The starting design is a 93-residue minibinder that lays two helices against a DUF2635 domain-containing protein from Arsenophonus nasoniae. Every structure and binding outcome here is a computed prediction, not a measurement.

Target sequence: MSYQRLWFVKPKDNRLVPVPYYPDDPLMLLPEEGMWIKENQYWRNRRDDGDIKILDIRDPDNPVRKQPKTTDKTDKKVSEE

Starting binder: SPEFDGLDDSIEDPDYIALKKALKKLRKILKKKNLSKSELEIIKSGLKNRMRFAMKQLEKYKKDPDKVYVAENFMKLMKIAYKILDEIEKQLN

A model of the two together, with the target as the first chain:
């Protein structure tokens, strides 16, 4: 069984990091303020290359509703399959 | 564009796929659009980084005897990438 872990990533040291062809523009660069992405082999490659910083990790592994009303740092604009 | 016809469509490496799609998009954009110098600089930087990622994968696959064909396809893709990079640099002067 697989689940979709999300990473909040930013470019390391102002690097220009391409975002994959999906969802938008294959020429898109990772914004300096960061974005949520699906953990996958492309982004693991970028981690291993030292091109990105991972600042937060979200595991949607429990569907039970525990209401975190205190923060909205959830998946606002997340890449999906 | 016929320059992509010799590429293996079954390759699933994410850096291969990303570079191939970026090159196809660039061929369309550069053919039909006047881009500003700032837009061309952004495009050049993104392309160079996709080429760097592709080279790392190419070197990995060269070491695996069962995956040399993947490295060969990366090399074909890199040749196309260098042509497009040269065209961008000519527009930048």
């Amino acid at each position: 069984m697989s689940y979709q872990r999300l990473w909040f990533v930013k470019p390391k040291d102002n690097r220009l990091v391409p975002v994959p062809y999906y969802p938008d523009d294959p020429l898109m660069l990772l914004p300096e303020e960061g974005m949520w992405i699906k953990e996958n082999q492309y982004w693991r490659n970028r981690r291993d290359d030292g091109d990105i910083k991972i600042l937060d990790i979200r595991d949607p592994d429990n569907p039970v509703r525990k209401q975190p009303k205190t923060t909205d740092k959830t998946d606002k604009k997340v890449s999906e399959e | 564009s016929p320059e992509f016809d010799g590429l293996d469509d079954s390759i699933e490496d994410p850096d291969y796929i990303a570079l191939k799609k970026a090159l196809k998009k660039l061929r369309k954009i550069l053919k039909k659009k006047n881009l500003s110098k700032s837009e061309l600089e952004i495009i050049k930087s993104g392309l160079k980084n996709r080429m760097r990622f592709a080279m790392k994968q190419l070197e990995k696959y060269k070491k695996d005897p069962d995956k040399v064909y993947v490295a060969e396809n990366f090399m074909k893709l890199m040749k196309i990438a260098y042509k497009i990079l040269d065209e961008i640099e000519k527009q930048l002067n």

On binder helix 1, Pro14 rests against target Gln41 and Tyr42, while Asp15 hydrogen-bonds to target Asn45 and forms a salt bridge with Arg46. Further along, the helix meets a proline-rich target loop, with binder Ile17 and Lys21 against its Tyr21 and binder Lys25 against its Pro26.

On helix 2, binder Ile42, Ile43 and Ser45 touch target Leu29, Leu27 and Leu16, respectively. Binder Asn49, Arg50 and Phe53 gather around target Pro18, and binder Arg52 and Lys56 pair with target Asp51 and Asp49.

Each candidate adds one mutation to the baseline, meaning the best design so far, and the mutation is carried forward only if it improves on that baseline.

## Candidate 1: Ala22Tyr

Binder Ala22, on helix 1, has no steady contact with the target. Replacing it with tyrosine is predicted to be very damaging. The complex cannot be placed with confidence, so there are no contacts to interpret, though the ring may be too bulky so close to the target loop.

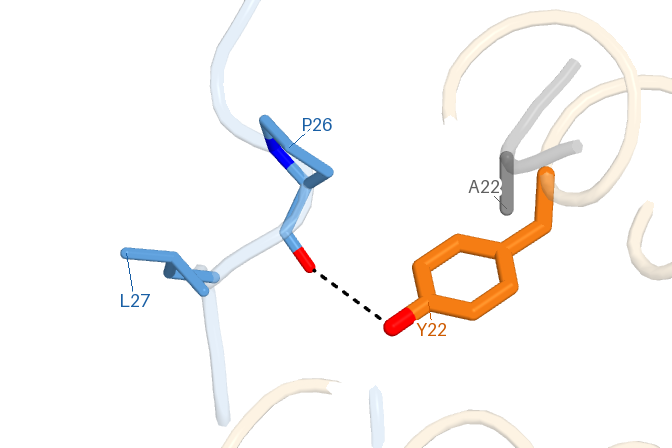
Ala22Tyr beside target Pro26 and Leu27, with the old side chain in gray, the new one in orange and target residues in blue. Throughout, dashed lines are the polar contacts of just the one model drawn; some don't hold up in repeat predictions, and the text doesn't count them.

## Candidate 2: Ala18Ser

This mutation adds a hydroxyl to binder Ala18, a helix 1 residue that grazes target Tyr21 and Tyr42. Computed binding goes down. The serine sits against Tyr42, where its hydroxyl may lose access to water without gaining a hydrogen bond in return.

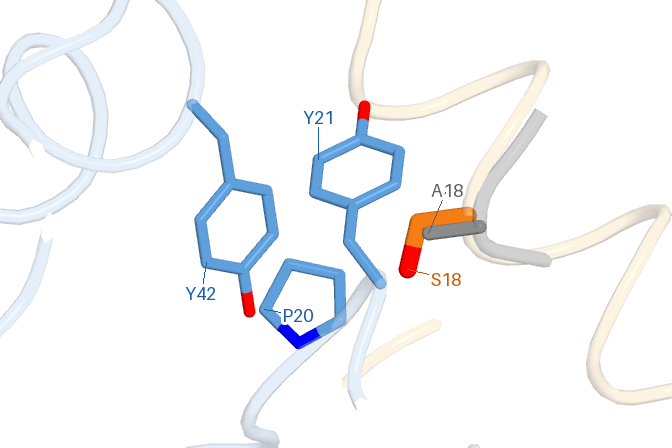
Ala18Ser with target Pro20, Tyr21 and Tyr42.

## Candidate 3: Leu26Ile

Binder Leu26, on helix 1 and without a steady target partner, becomes its isomer isoleucine. The result is a large predicted loss. The new side chain reaches target Leu27, but binder Ile42 comes off target Leu29. Branching nearer the backbone may disturb how the helices sit.

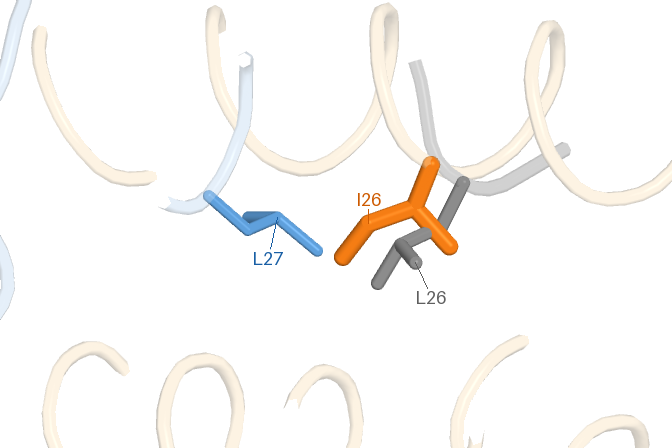
Leu26Ile next to target Leu27.

## Candidate 4: Lys25Phe

Phenylalanine replaces binder Lys25, which lies against target Pro26. The calculation strongly disfavors it. The ring touches both target Pro26 and Leu27, while binder Ile42 loses target Leu29. One plausible cost is the removal of a positive charge near the target's acidic Asp24 and Asp25.

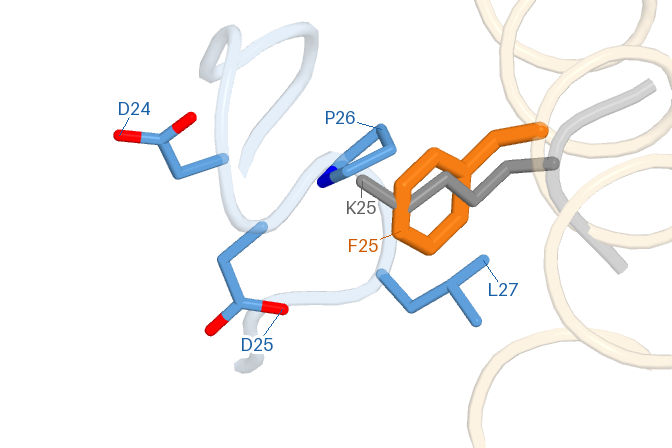
Lys25Phe with target Asp24, Asp25, Pro26 and Leu27.

## Candidate 5: Ala22Leu

Binder Ala22, which lacks a steady target contact, now becomes leucine. Computed binding drops sharply, and no reliable pose emerges. Together with the tyrosine result, this suggests that extra hydrophobic bulk does not suit the spot.

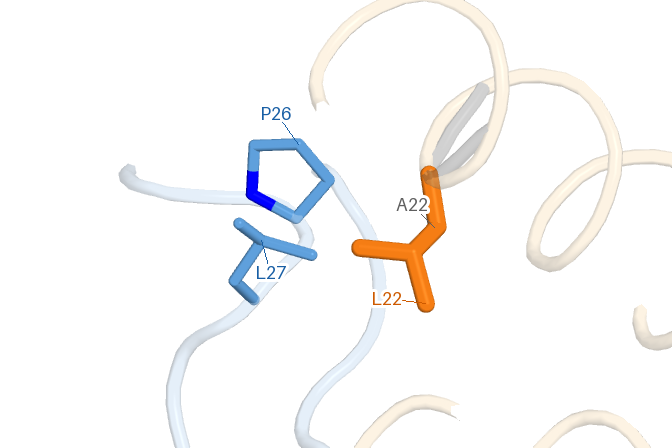
Ala22Leu laid onto the baseline's pose, near target Pro26 and Leu27.

## Candidate 6: Leu26Lys

Here a charged lysine takes the place of binder Leu26, which has no lasting hold on the target. The mutation is predicted to be highly damaging. The binder's placement becomes uncertain, perhaps because leucine supplies nonpolar packing that keeps the binding face in shape.

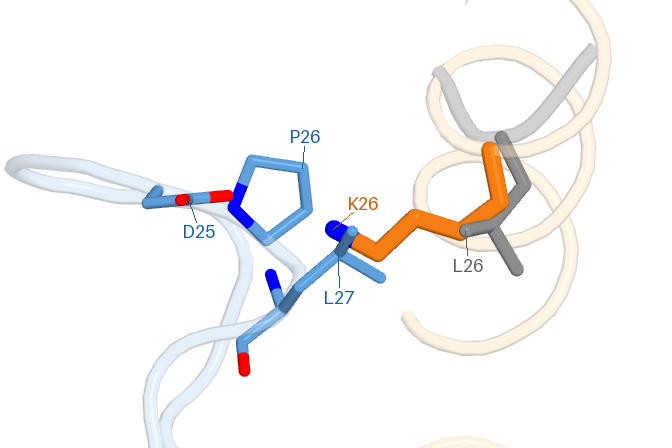
Leu26Lys overlaid on the baseline's pose, with target Asp25, Pro26 and Leu27.

## Candidate 7: Ala18Ile

Binder Ala18, in light contact with target Tyr21 and Tyr42, is enlarged to isoleucine. This brings a large predicted loss. The isoleucine presses on Tyr42 and the pose shifts: binder Ile42 and Ile43 leave their target leucines, and binder Asn49 loses its hydrogen bond to the backbone of target Leu16. Since serine is also disfavored, the site probably needs something both small and nonpolar.

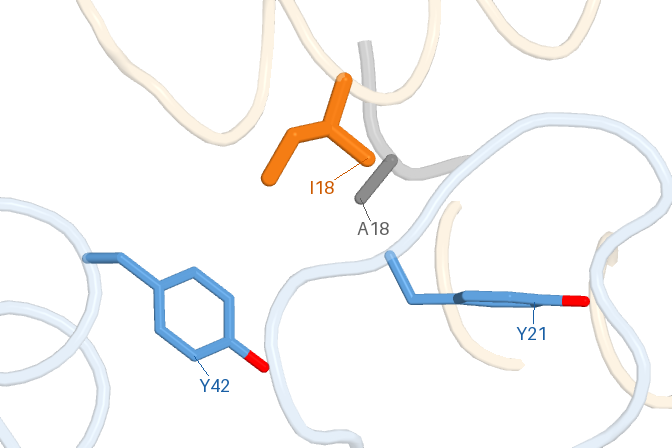
Ala18Ile with target Tyr21 and Tyr42.

## Candidate 8: Ile43Asn

On helix 2, binder Ile43 makes a hydrophobic contact with target Leu27. Swapping it for asparagine is strongly disfavored by the calculation. Asparagine only brushes Leu27, and neighboring binder Ile42 loses target Leu29. A polar amide seems a poor partner for this pair of leucines.

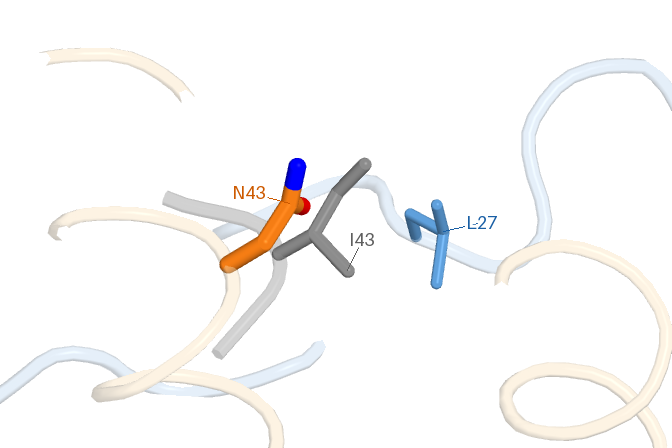
Ile43Asn beside target Leu27.

## Candidate 9: Lys56Glu

This mutation reverses the charge of binder Lys56, which lies along target Asp49 and forms a salt bridge with it. Computed binding falls steeply, with no trustworthy pose. The likely cause is that attraction to an acidic patch has turned into repulsion.

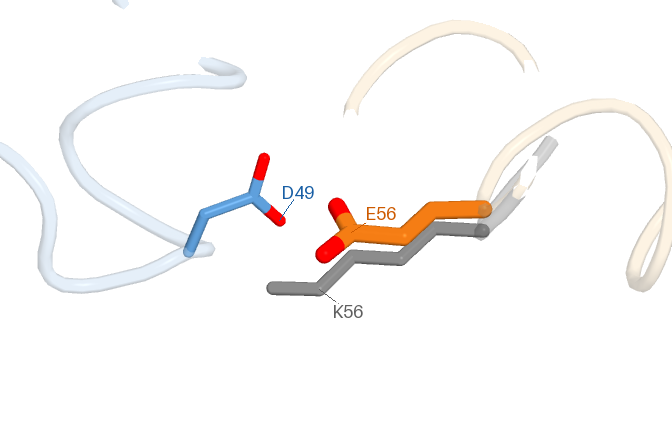
Lys56Glu with target Asp49.

## Candidate 10: Arg50Glu

Binder Arg50 rests on target Pro18 and hydrogen-bonds to the backbone of target Val19. Glutamate in its place is predicted to be very damaging, so the starting design is still the baseline. No dependable arrangement is found. Glutamate is shorter, oppositely charged and unable to donate a hydrogen bond to a backbone carbonyl, any of which could matter.

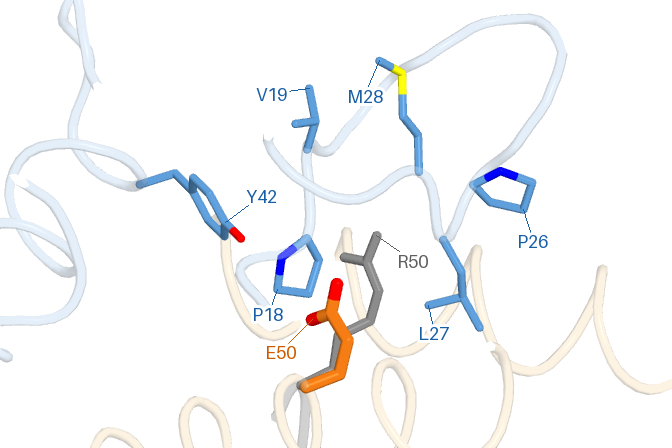
Arg50Glu among target Pro18, Val19, Pro26, Leu27, Met28 and Tyr42.

## Candidate 11: Leu26Tyr

Tyrosine is tried at binder Leu26, which has no regular contact with the target. It gives a predicted loss, though a smaller one than isoleucine or lysine. The tyrosine finds no steady partner either, and binder Arg50 loses its hydrogen bond to target Val19. A large ring may partly stand in for leucine's packing.

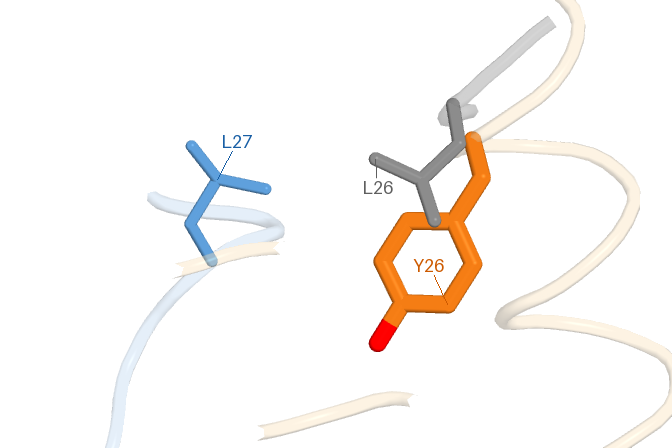
Leu26Tyr near target Leu27.

## Candidate 12: Ala22Asn

Binder Ala22, with no steady target contact, is changed to asparagine. The mutation is predicted to be advantageous, and this candidate becomes the baseline.

Asn22 nestles against target Pro20 and Pro26 and hydrogen-bonds to the backbone of both. Proline has no backbone NH, but its carbonyl can accept a hydrogen bond from a side-chain amide. Leucine is similar in size and is disfavored here, so the gain probably comes from well-placed polar atoms.

The pose also shifts. Binder Ala18 gains contact with target Pro20, and binder Arg50 with target Leu27. Binder Asn49 trades its hydrogen bond to target Leu16 for packing, while binder Ile42 and Ile43 leave their target leucines.

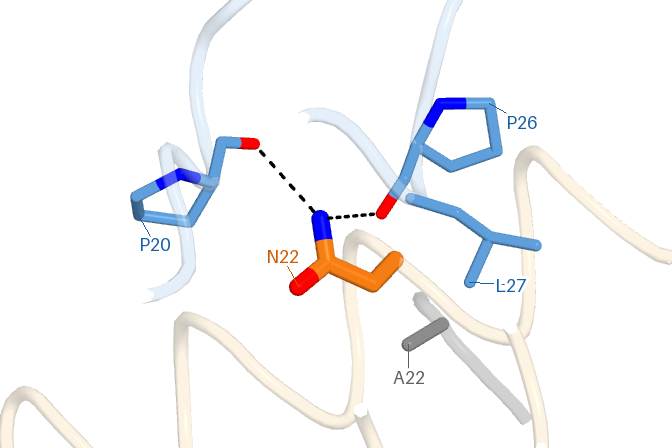
Ala22Asn with target Pro20, Pro26 and Leu27.

## Candidate 13: Lys25Glu

In the baseline carrying Asn22, binder Lys25 still leans on target Pro26. With glutamate there, computed binding goes down. The proline contact survives, but binder Asp15 loses its hydrogen bond to target Asn45, and binder Lys60 loses contact with target Asp49. Both glutamate and phenylalanine remove the positive charge, which suggests that this acidic loop prefers to have one nearby.

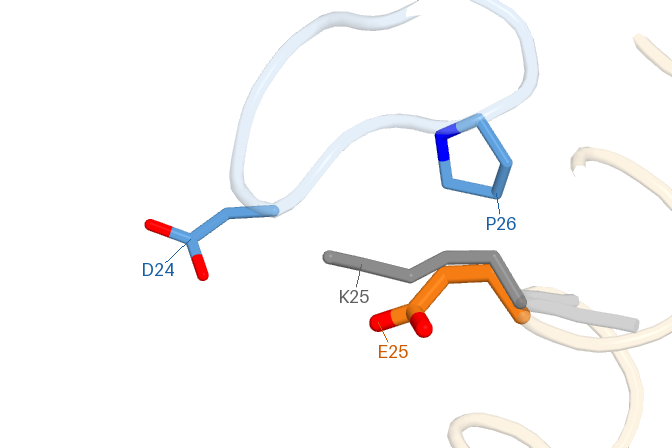
Lys25Glu beside target Asp24 and Pro26.

## Candidate 14: Leu26Ser

Binder Leu26, which in the shifted pose touches target Pro26, is shortened to serine. The predicted loss is large, and the complex has no reliable pose. Serine presumably cannot cover the proline ring, nor supply the nonpolar packing that leucine's particular shape seems to provide.

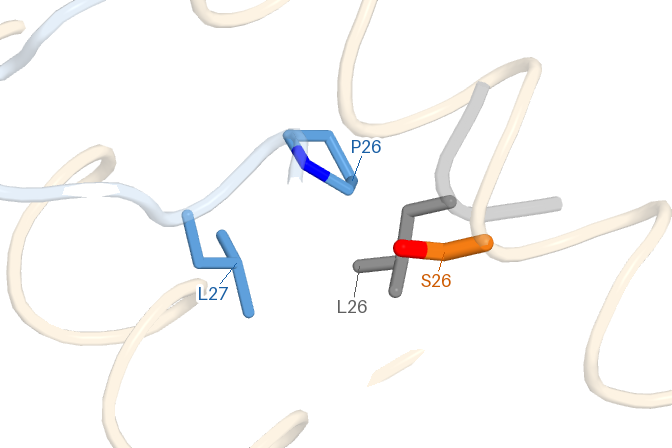
Leu26Ser laid onto the baseline's pose, with target Pro26 and Leu27.

## Candidate 15: Ile17Lys

Binder Ile17 touches target Tyr21 in the starting design but has no steady contact in the current baseline. Lysine here is favored by the calculation, and it joins Asn22 in a new baseline. The lysine only skims Tyr21, so the contacts do not explain the gain. It may suit an exposed position better, or offer long-range attraction to acidic target residues.

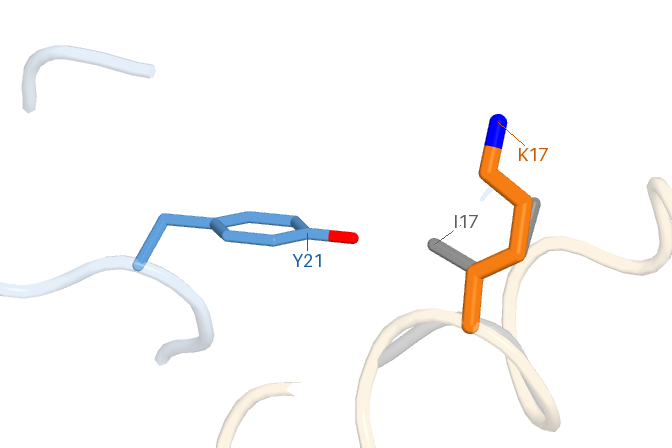
Ile17Lys next to target Tyr21.

## Candidate 16: Gln57Lys

On helix 2, binder Gln57 lightly touches target Arg46 and Asp49. Changing it to lysine sends computed binding far down, and the mutation is dropped. No pose can be assigned with confidence. Repulsion from target Arg46, or from binder Lys56 and Lys60, may outweigh any attraction to Asp49.

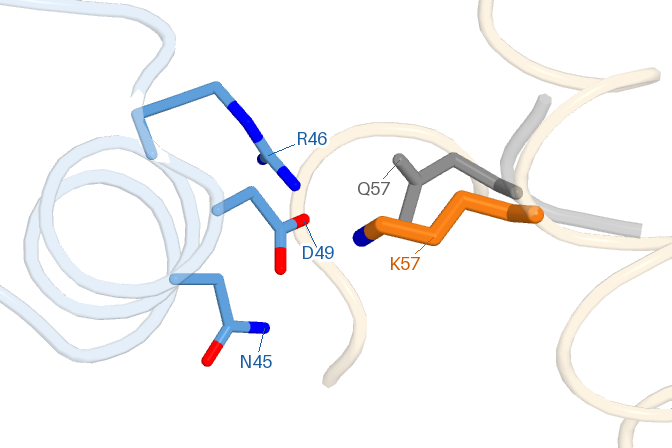
Gln57Lys overlaid on the baseline's pose, with target Asn45, Arg46 and Asp49.

## The design and its interface

The best design overall is candidate 15, carrying Ala22Asn and Ile17Lys. It shows a large predicted gain over the start, and its interface is modelled with confidence.

Final binder: SPEFDGLDDSIEDPDYKALKKNLKKLRKILKKKNLSKSELEIIKSGLKNRMRFAMKQLEKYKKDPDKVYVAENFMKLMKIAYKILDEIEKQLN

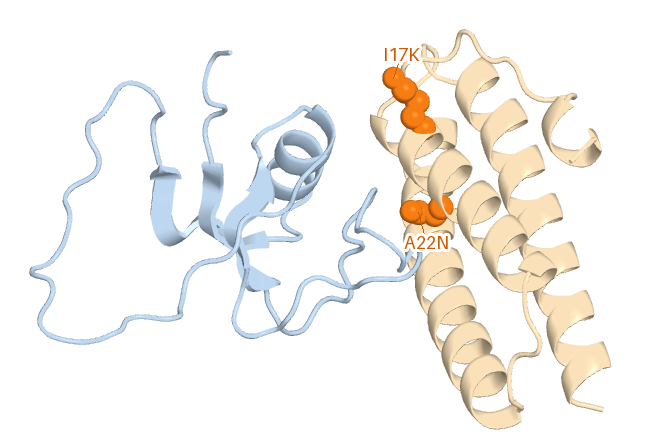
The whole final complex, with the target in pale blue, the binder in pale orange and the side chains from Ile17Lys and Ala22Asn as orange spheres.

On helix 1, the predictions favor a close fit to the target's proline-rich loop. Binder position 22 does best with a compact hydrogen-bond donor, and in the final model Asn22 retains its bond to the backbone of target Pro26. Binder Lys25, Leu26 and Ile29 surround the same proline, with positive charge preferred at 25 and leucine at 26. A small Ala18 fits against target Pro20 and Tyr42, and lysine is favored over isoleucine at binder position 17. Binder Pro14, Asp15 and Lys21 keep their original contacts, although no mutation tests them.

On helix 2, the predictions favor a long, basic Arg50, which ends up against target Pro18 and Leu27, and a positive charge at binder position 56. In the final model, binder Lys56 pairs with target Asp51 and the untested Lys60 with target Asp49. Binder Asn49 and Phe53, also untested, cover target Leu16 and Pro18.

The calculations argue against hydrophobic bulk at binder positions 18, 22 and 25, acidic residues at 25, 50 and 56, serine at 18, lysine at 57 and every replacement tried for Leu26. They also disfavor a polar asparagine at 43, at least in the starting pose. Judge a new contact by what happens to the whole interface, since several mutations here touch more of the target locally and still lower predicted binding.